# Tuning a nanobody against Cas2, one mutation at a time

The starting design was a 120-residue nanobody modelled against the CRISPR-associated endoribonuclease Cas2 from Thermoprotei.

Target sequence: MYLVIYDISDDPLRTKVAAFLKSKGLTRIQYSAFVGKLTSSQLRDVVAGVKLLTRGRDSERLNVQVFPITESQYEQRTVIGKTYGEEDVVVT

Starting nanobody: QVQLQESGGGLVQAGGSLRLSCAASGSSSSFPIMGWYRQAPGKQRELVAAIASDGFANYANSVKGRFTISRDNAANTVYLQMNSLKPEDTAVYYCNVDVFINLLTSYDYWGQGTQVTVSS

Residues are numbered sequentially along each chain, without an antibody numbering scheme. The nanobody sat on a mostly helical face of Cas2. Its Ile33, Phe56, Phe100 and Leu103 covered a largely nonpolar patch that included the target's Val47, Ala48, Leu52 and Leu53. Around this patch, the binder's aspartates formed salt bridges with the target's Lys24, Lys51 and Arg55.

All structures and binding effects here were computed, and it would take experiments to confirm them.

## Trial 1: I33Y

The binder's Ile33, in CDR1, rested against the target's Ala48, Lys51 and Leu52. The I33Y variant was predicted to bind less tightly than the starting design. It gave no reliable pose, so its contacts were unknown, though a tyrosine ring may have been too large for the space.

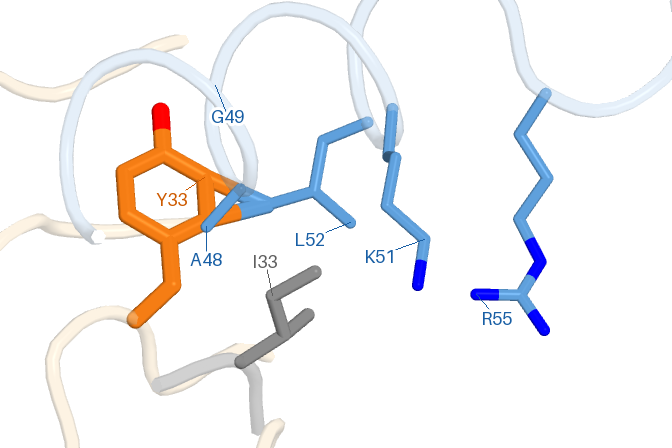
I33Y near the target's Ala48, Lys51 and Leu52, with the old side chain in gray, the new one in orange and target residues in blue. Throughout, dashed lines are the polar contacts of just the one model drawn; the text counts only contacts that most of the models share.

## Trial 2: A50V

In the binder's CDR2, Ala50 touched the target's Leu52. With valine there, predicted binding decreased. The variant could not be placed with confidence, and crowding by the added methyl groups is only a possible explanation.

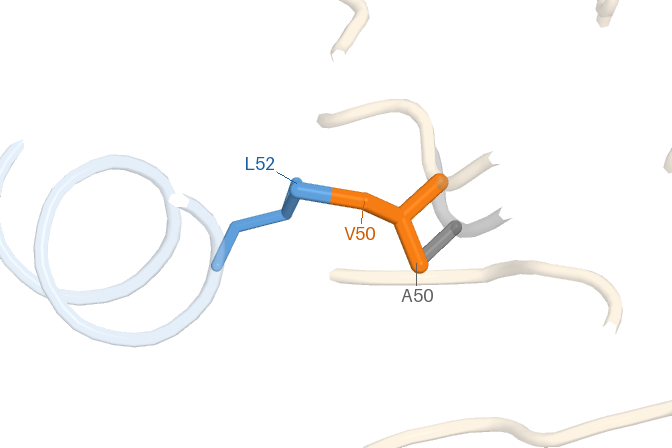
A50V beside the target's Leu52.

## Trial 3: L103R

The binder's Leu103, in CDR3, lay against the target's Leu43, Arg44 and Val47. Applied to the best design so far, L103R was predicted to disfavor binding. Arginine's position was uncertain, but a positive charge would plausibly be unwelcome between nonpolar side chains and another arginine.

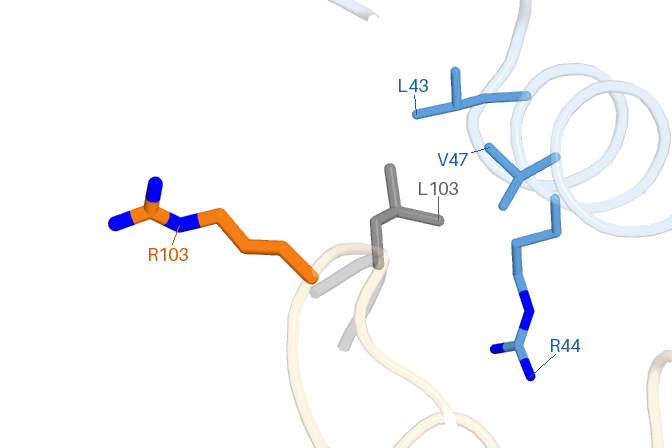
L103R with the target's Leu43, Arg44 and Val47.

## Trial 4: S106G

Further along CDR3, Ser106 made a hydrogen bond to the target's Lys51. The glycine variant was expected to hold the target less tightly than the best design so far. No dependable structure emerged. Glycine removes the hydroxyl and loosens the backbone, and either could have mattered.

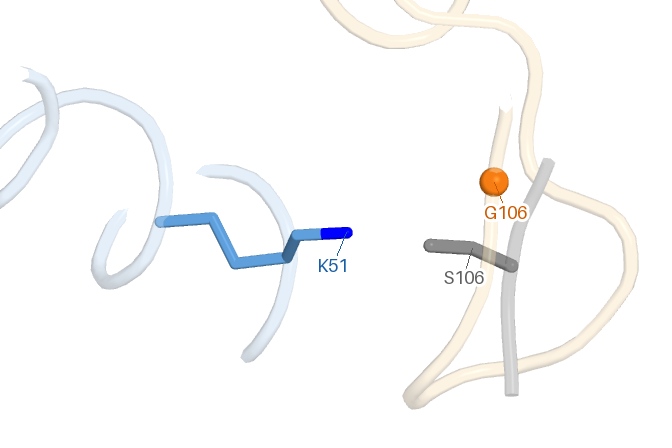
S106G beside the target's Lys51.

## Trial 5: S53G

The binder's Ser53, in CDR2, only grazed the target's Asp45. Computed binding was essentially unchanged by S53G, and serine stayed. Glycine made no lasting target contact, and the binder's Phe100 lost its contact with the target's Arg44. Apparently neither contact had contributed much.

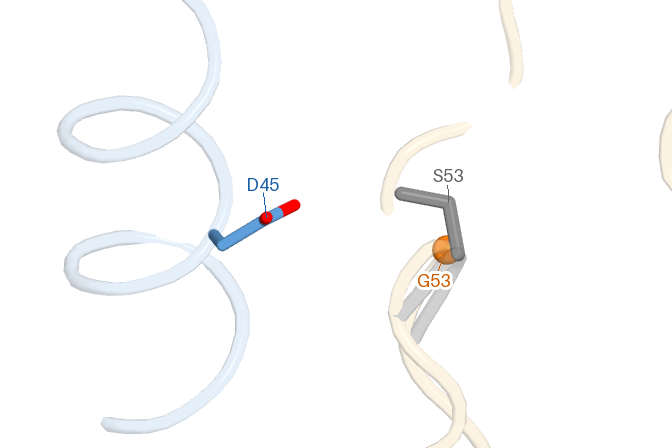
S53G near the target's Asp45.

## Trial 6: D54E

Next door, the binder's Asp54 formed a salt bridge with the target's Lys24 while lying against the target's like-charged Asp45. Lengthening it to glutamate was predicted to be neutral for binding, so aspartate stayed. Keeping the charge may have been enough, but the pose was too uncertain to tell whether the salt bridge survived.

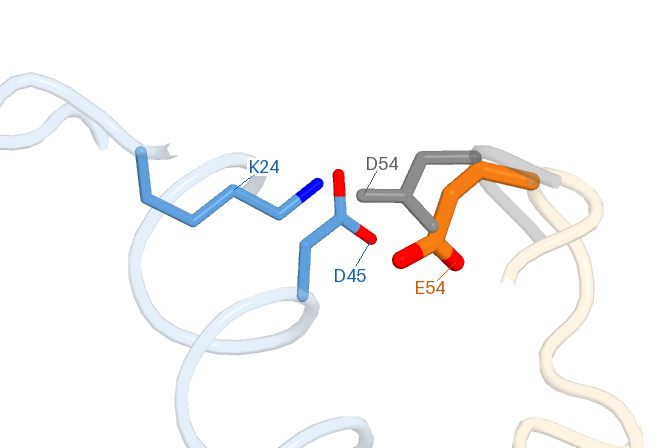
D54E with the target's Lys24 and Asp45.

## Trial 7: N58F

Also in CDR2, Asn58 leaned on the target's Leu52. The N58F variant was modelled as binding less tightly than the best design so far, which was still the starting one. Without a trustworthy pose, contacts could not explain the loss. A nearby leucine was evidently no guarantee that a large nonpolar ring would help.

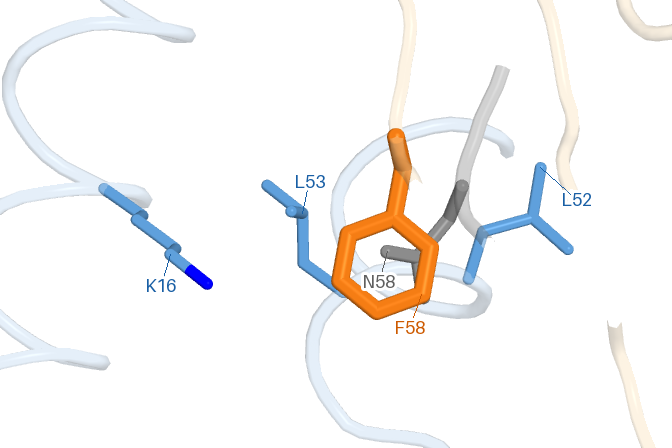
N58F with the target's Lys16, Leu52 and Leu53.

## Trial 8: L104S

The binder's Leu104, in CDR3, had no consistent contact with the target. Replacing it with serine produced a large increase in predicted binding, and L104S was carried forward.

Ser104 merely brushed the target's Lys51, too little to explain such a gain. One possibility is that a small polar residue suited this position better than an unused greasy one, helping the loop settle into its binding shape.

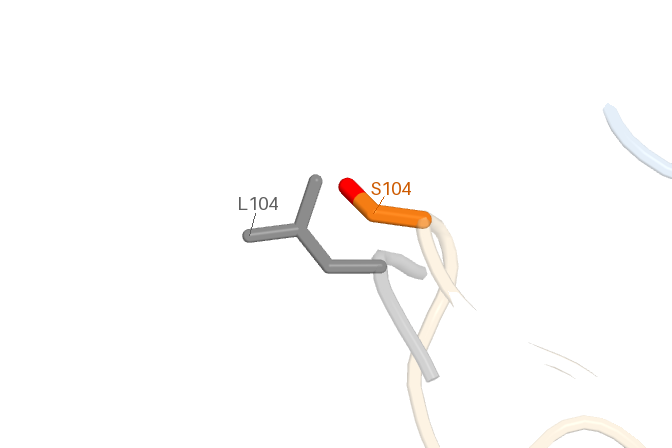
L104S, with no target residue close enough to be drawn.

## Trial 9: A52T

In CDR2, the binder's Ala52 only just reached the target's Ala48 and Leu52. Added to the best design so far, A52T was predicted to favor binding and was kept. Thr52 made firmer contact with the target's Ala48, suggesting that the slightly larger side chain filled a small gap in this design.

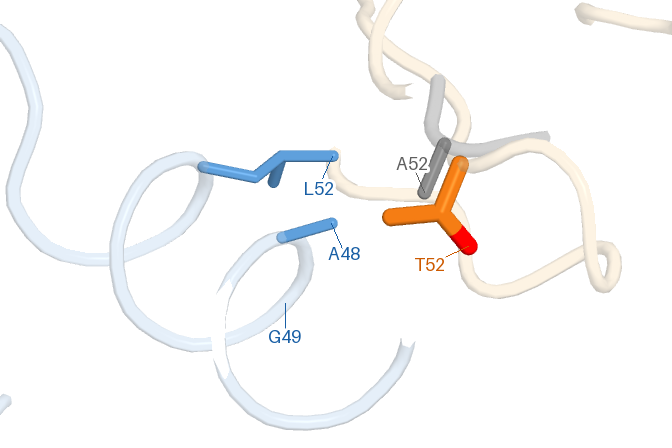
A52T with the target's Ala48, Gly49 and Leu52.

## Trial 10: S104F

The binder's new Ser104, lightly touching the target's Lys51, was changed to phenylalanine. This variant was predicted to bind less tightly than the best design so far, and serine stayed.

Phe104 found no stable contact, and neighboring Leu103 lost touch with the target's Arg44. Both leucine and phenylalanine had now fared worse than serine, consistent with bulky nonpolar groups disturbing this part of the loop.

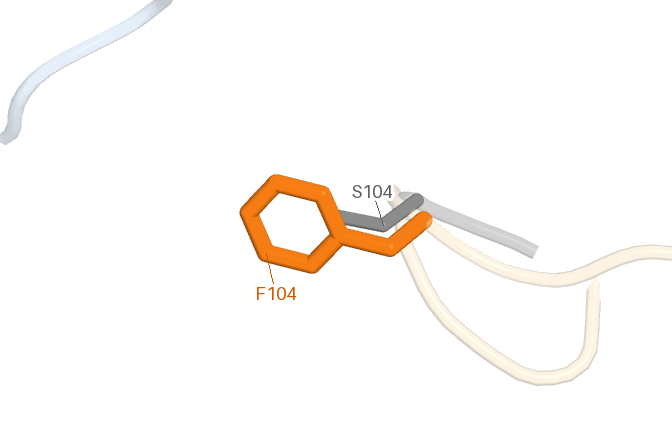
S104F, with no target residue near enough to appear.

## Trial 11: F100Y

In the best design so far, CDR3's Phe100 covered the target's Val47, Ala48 and Lys51. With tyrosine in its place, predicted binding fell sharply, and the mutation was dropped.

Of those contacts, Tyr100 kept only Lys51. Tyrosine differs by a single hydroxyl, which is costly to bury without a hydrogen-bond partner. That cost may have shifted the ring off the nonpolar surface.

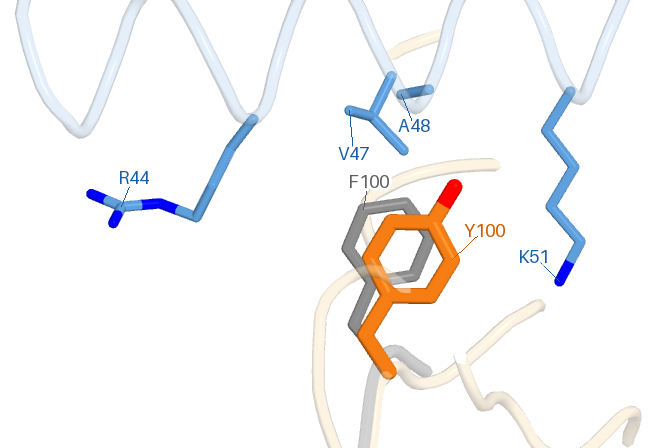
F100Y with the target's Arg44, Val47, Ala48 and Lys51.

## Trial 12: N58D

The binder's Asn58, still against the target's Leu52, became aspartate. Applied to the best design so far, N58D favored binding in the prediction and was carried forward.

Asp58 formed a salt bridge with the target's Lys16 and now rested on the target's Leu53. Aspartate is about the size of asparagine, so the new charge was the likely source of the gain. It may also have offset repulsion between that lysine and the binder's nearby Lys64.

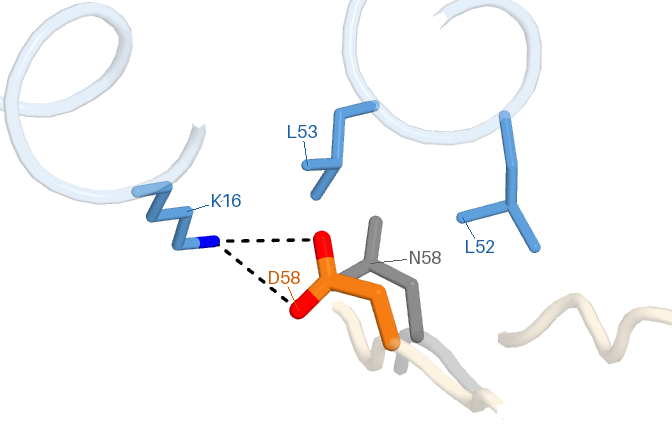
N58D with the target's Lys16, Leu52 and Leu53.

## Trial 13: F100W

The binder's Phe100 now touched the target's Arg44, Val47, Ala48 and Lys51. The tryptophan variant was predicted to bind about as tightly as the best design so far, so phenylalanine stayed.

Trp100 preserved all those contacts, although the binder's framework residue Tyr37 lost its hydrogen bond to the target's Arg55. Tolerance of this larger ring suggested that tyrosine's problem had been its hydroxyl more than its size.

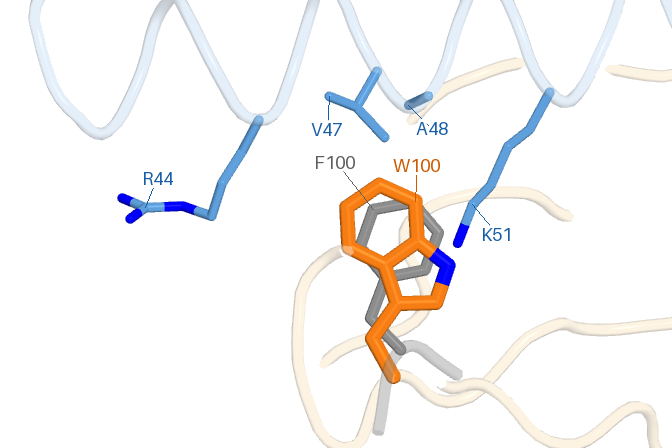
F100W with the target's Arg44, Val47, Ala48 and Lys51.

## Trial 14: I33M

The binder's Ile33, still seated on the target's Ala48, Lys51 and Leu52, was swapped for methionine. Computed binding decreased, and isoleucine stayed.

Met33 retained only Leu52. The binder's Asp58 gained a contact with that same leucine, without making up the loss. Since methionine is also nonpolar, isoleucine's compact, branched shape probably mattered.

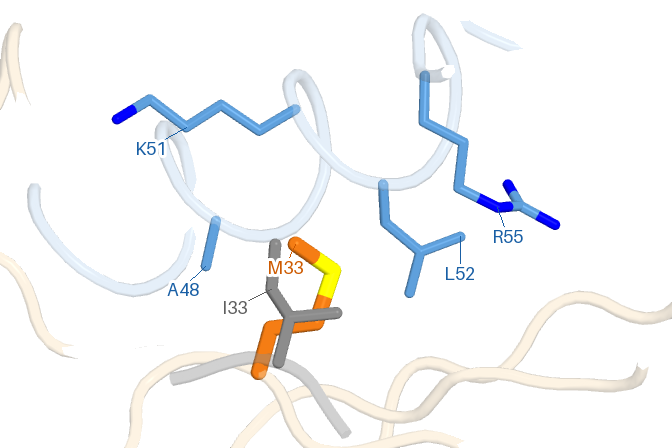
I33M with the target's Ala48, Lys51, Leu52 and Arg55.

## Trial 15: T52A

The binder's Thr52, in contact with the target's Ala48, was returned to alanine. The reversal was predicted to be neutral for binding, and threonine was retained.

Ala52 just skimmed the target's Leu52, and the binder's Phe100 lost its contact with the target's Arg44. Threonine's earlier advantage may have faded once Asp58 was present, but the contacts did not show why.

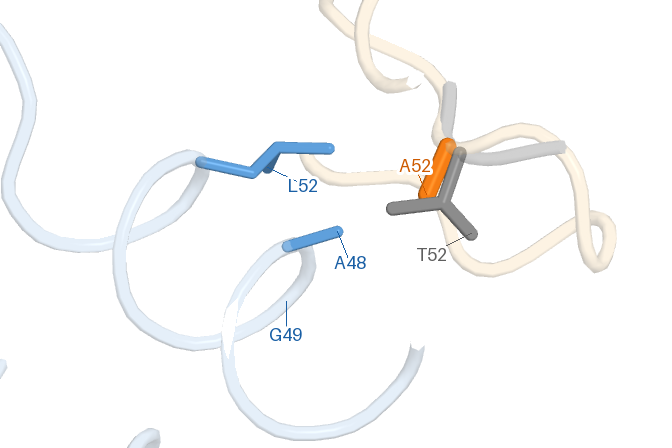
T52A with the target's Ala48, Gly49 and Leu52.

## Trial 16: I33R

Arginine replaced the binder's Ile33 over the target's Ala48, Lys51 and Leu52. The variant was predicted to bind far less tightly than the best design so far and was set aside.

Arg33 touched only Leu52. The binder's Asp58 traded the target's Leu53 for Leu52, and the binder's Asn96 lost its hydrogen bond to the target's Arg55. Like tyrosine and methionine, arginine probably lacked the shape for this site, and it also brought positive charge near the target's Lys51 and Arg55.

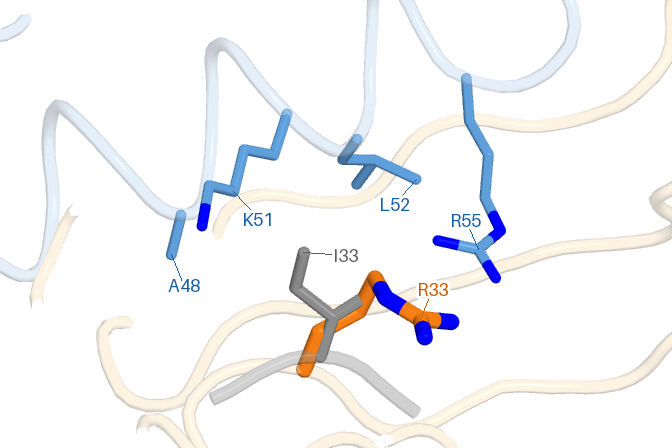
I33R with the target's Ala48, Lys51, Leu52 and Arg55.

## The final design: A52T, N58D and L104S

The best design overall carried A52T, N58D and L104S. It was predicted to bind far better than the start, and its interface was modelled with confidence.

Final nanobody: QVQLQESGGGLVQAGGSLRLSCAASGSSSSFPIMGWYRQAPGKQRELVAAITSDGFADYANSVKGRFTISRDNAANTVYLQMNSLKPEDTAVYYCNVDVFINLSTSYDYWGQGTQVTVSS

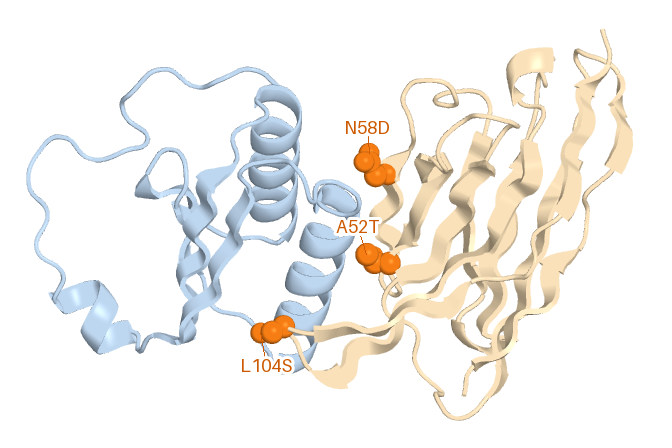
The final complex, with the target in pale blue, the binder in pale orange and the side chains that differ from the start as orange spheres.

## What this target wants from a binder

The predictions favor a closely fitted nonpolar center over the target's Val47, Ala48 and Leu52. On the binder, that means isoleucine at 33, alanine at 50, phenylalanine or tryptophan at 100, and leucine at 103, whose backbone also hydrogen-bonded to the target's Lys51 in the final model. The binder's Phe56 covered the target's Phe20, Gly49, Leu52 and Leu53, though it was never varied.

Around that center, they favor acidic binder residues facing the target's lysines: aspartate at 58 for Lys16, and aspartate or perhaps glutamate at 54 for Lys24. The binder's Tyr37 and Asn96, both untested, supplied hydrogen bonds to the target's Arg55. Serine is preferred at binder positions 104 and 106, while threonine at 52 helped in one setting and seemed optional in another.

The changes to avoid in the binder, by these predictions, are arginine at 33 or 103, longer or bulkier replacements at 33, valine at 50, phenylalanine at 58, tyrosine at 100 and glycine at 106. They also argue against a large nonpolar side chain at 104, even though that position hardly met the target.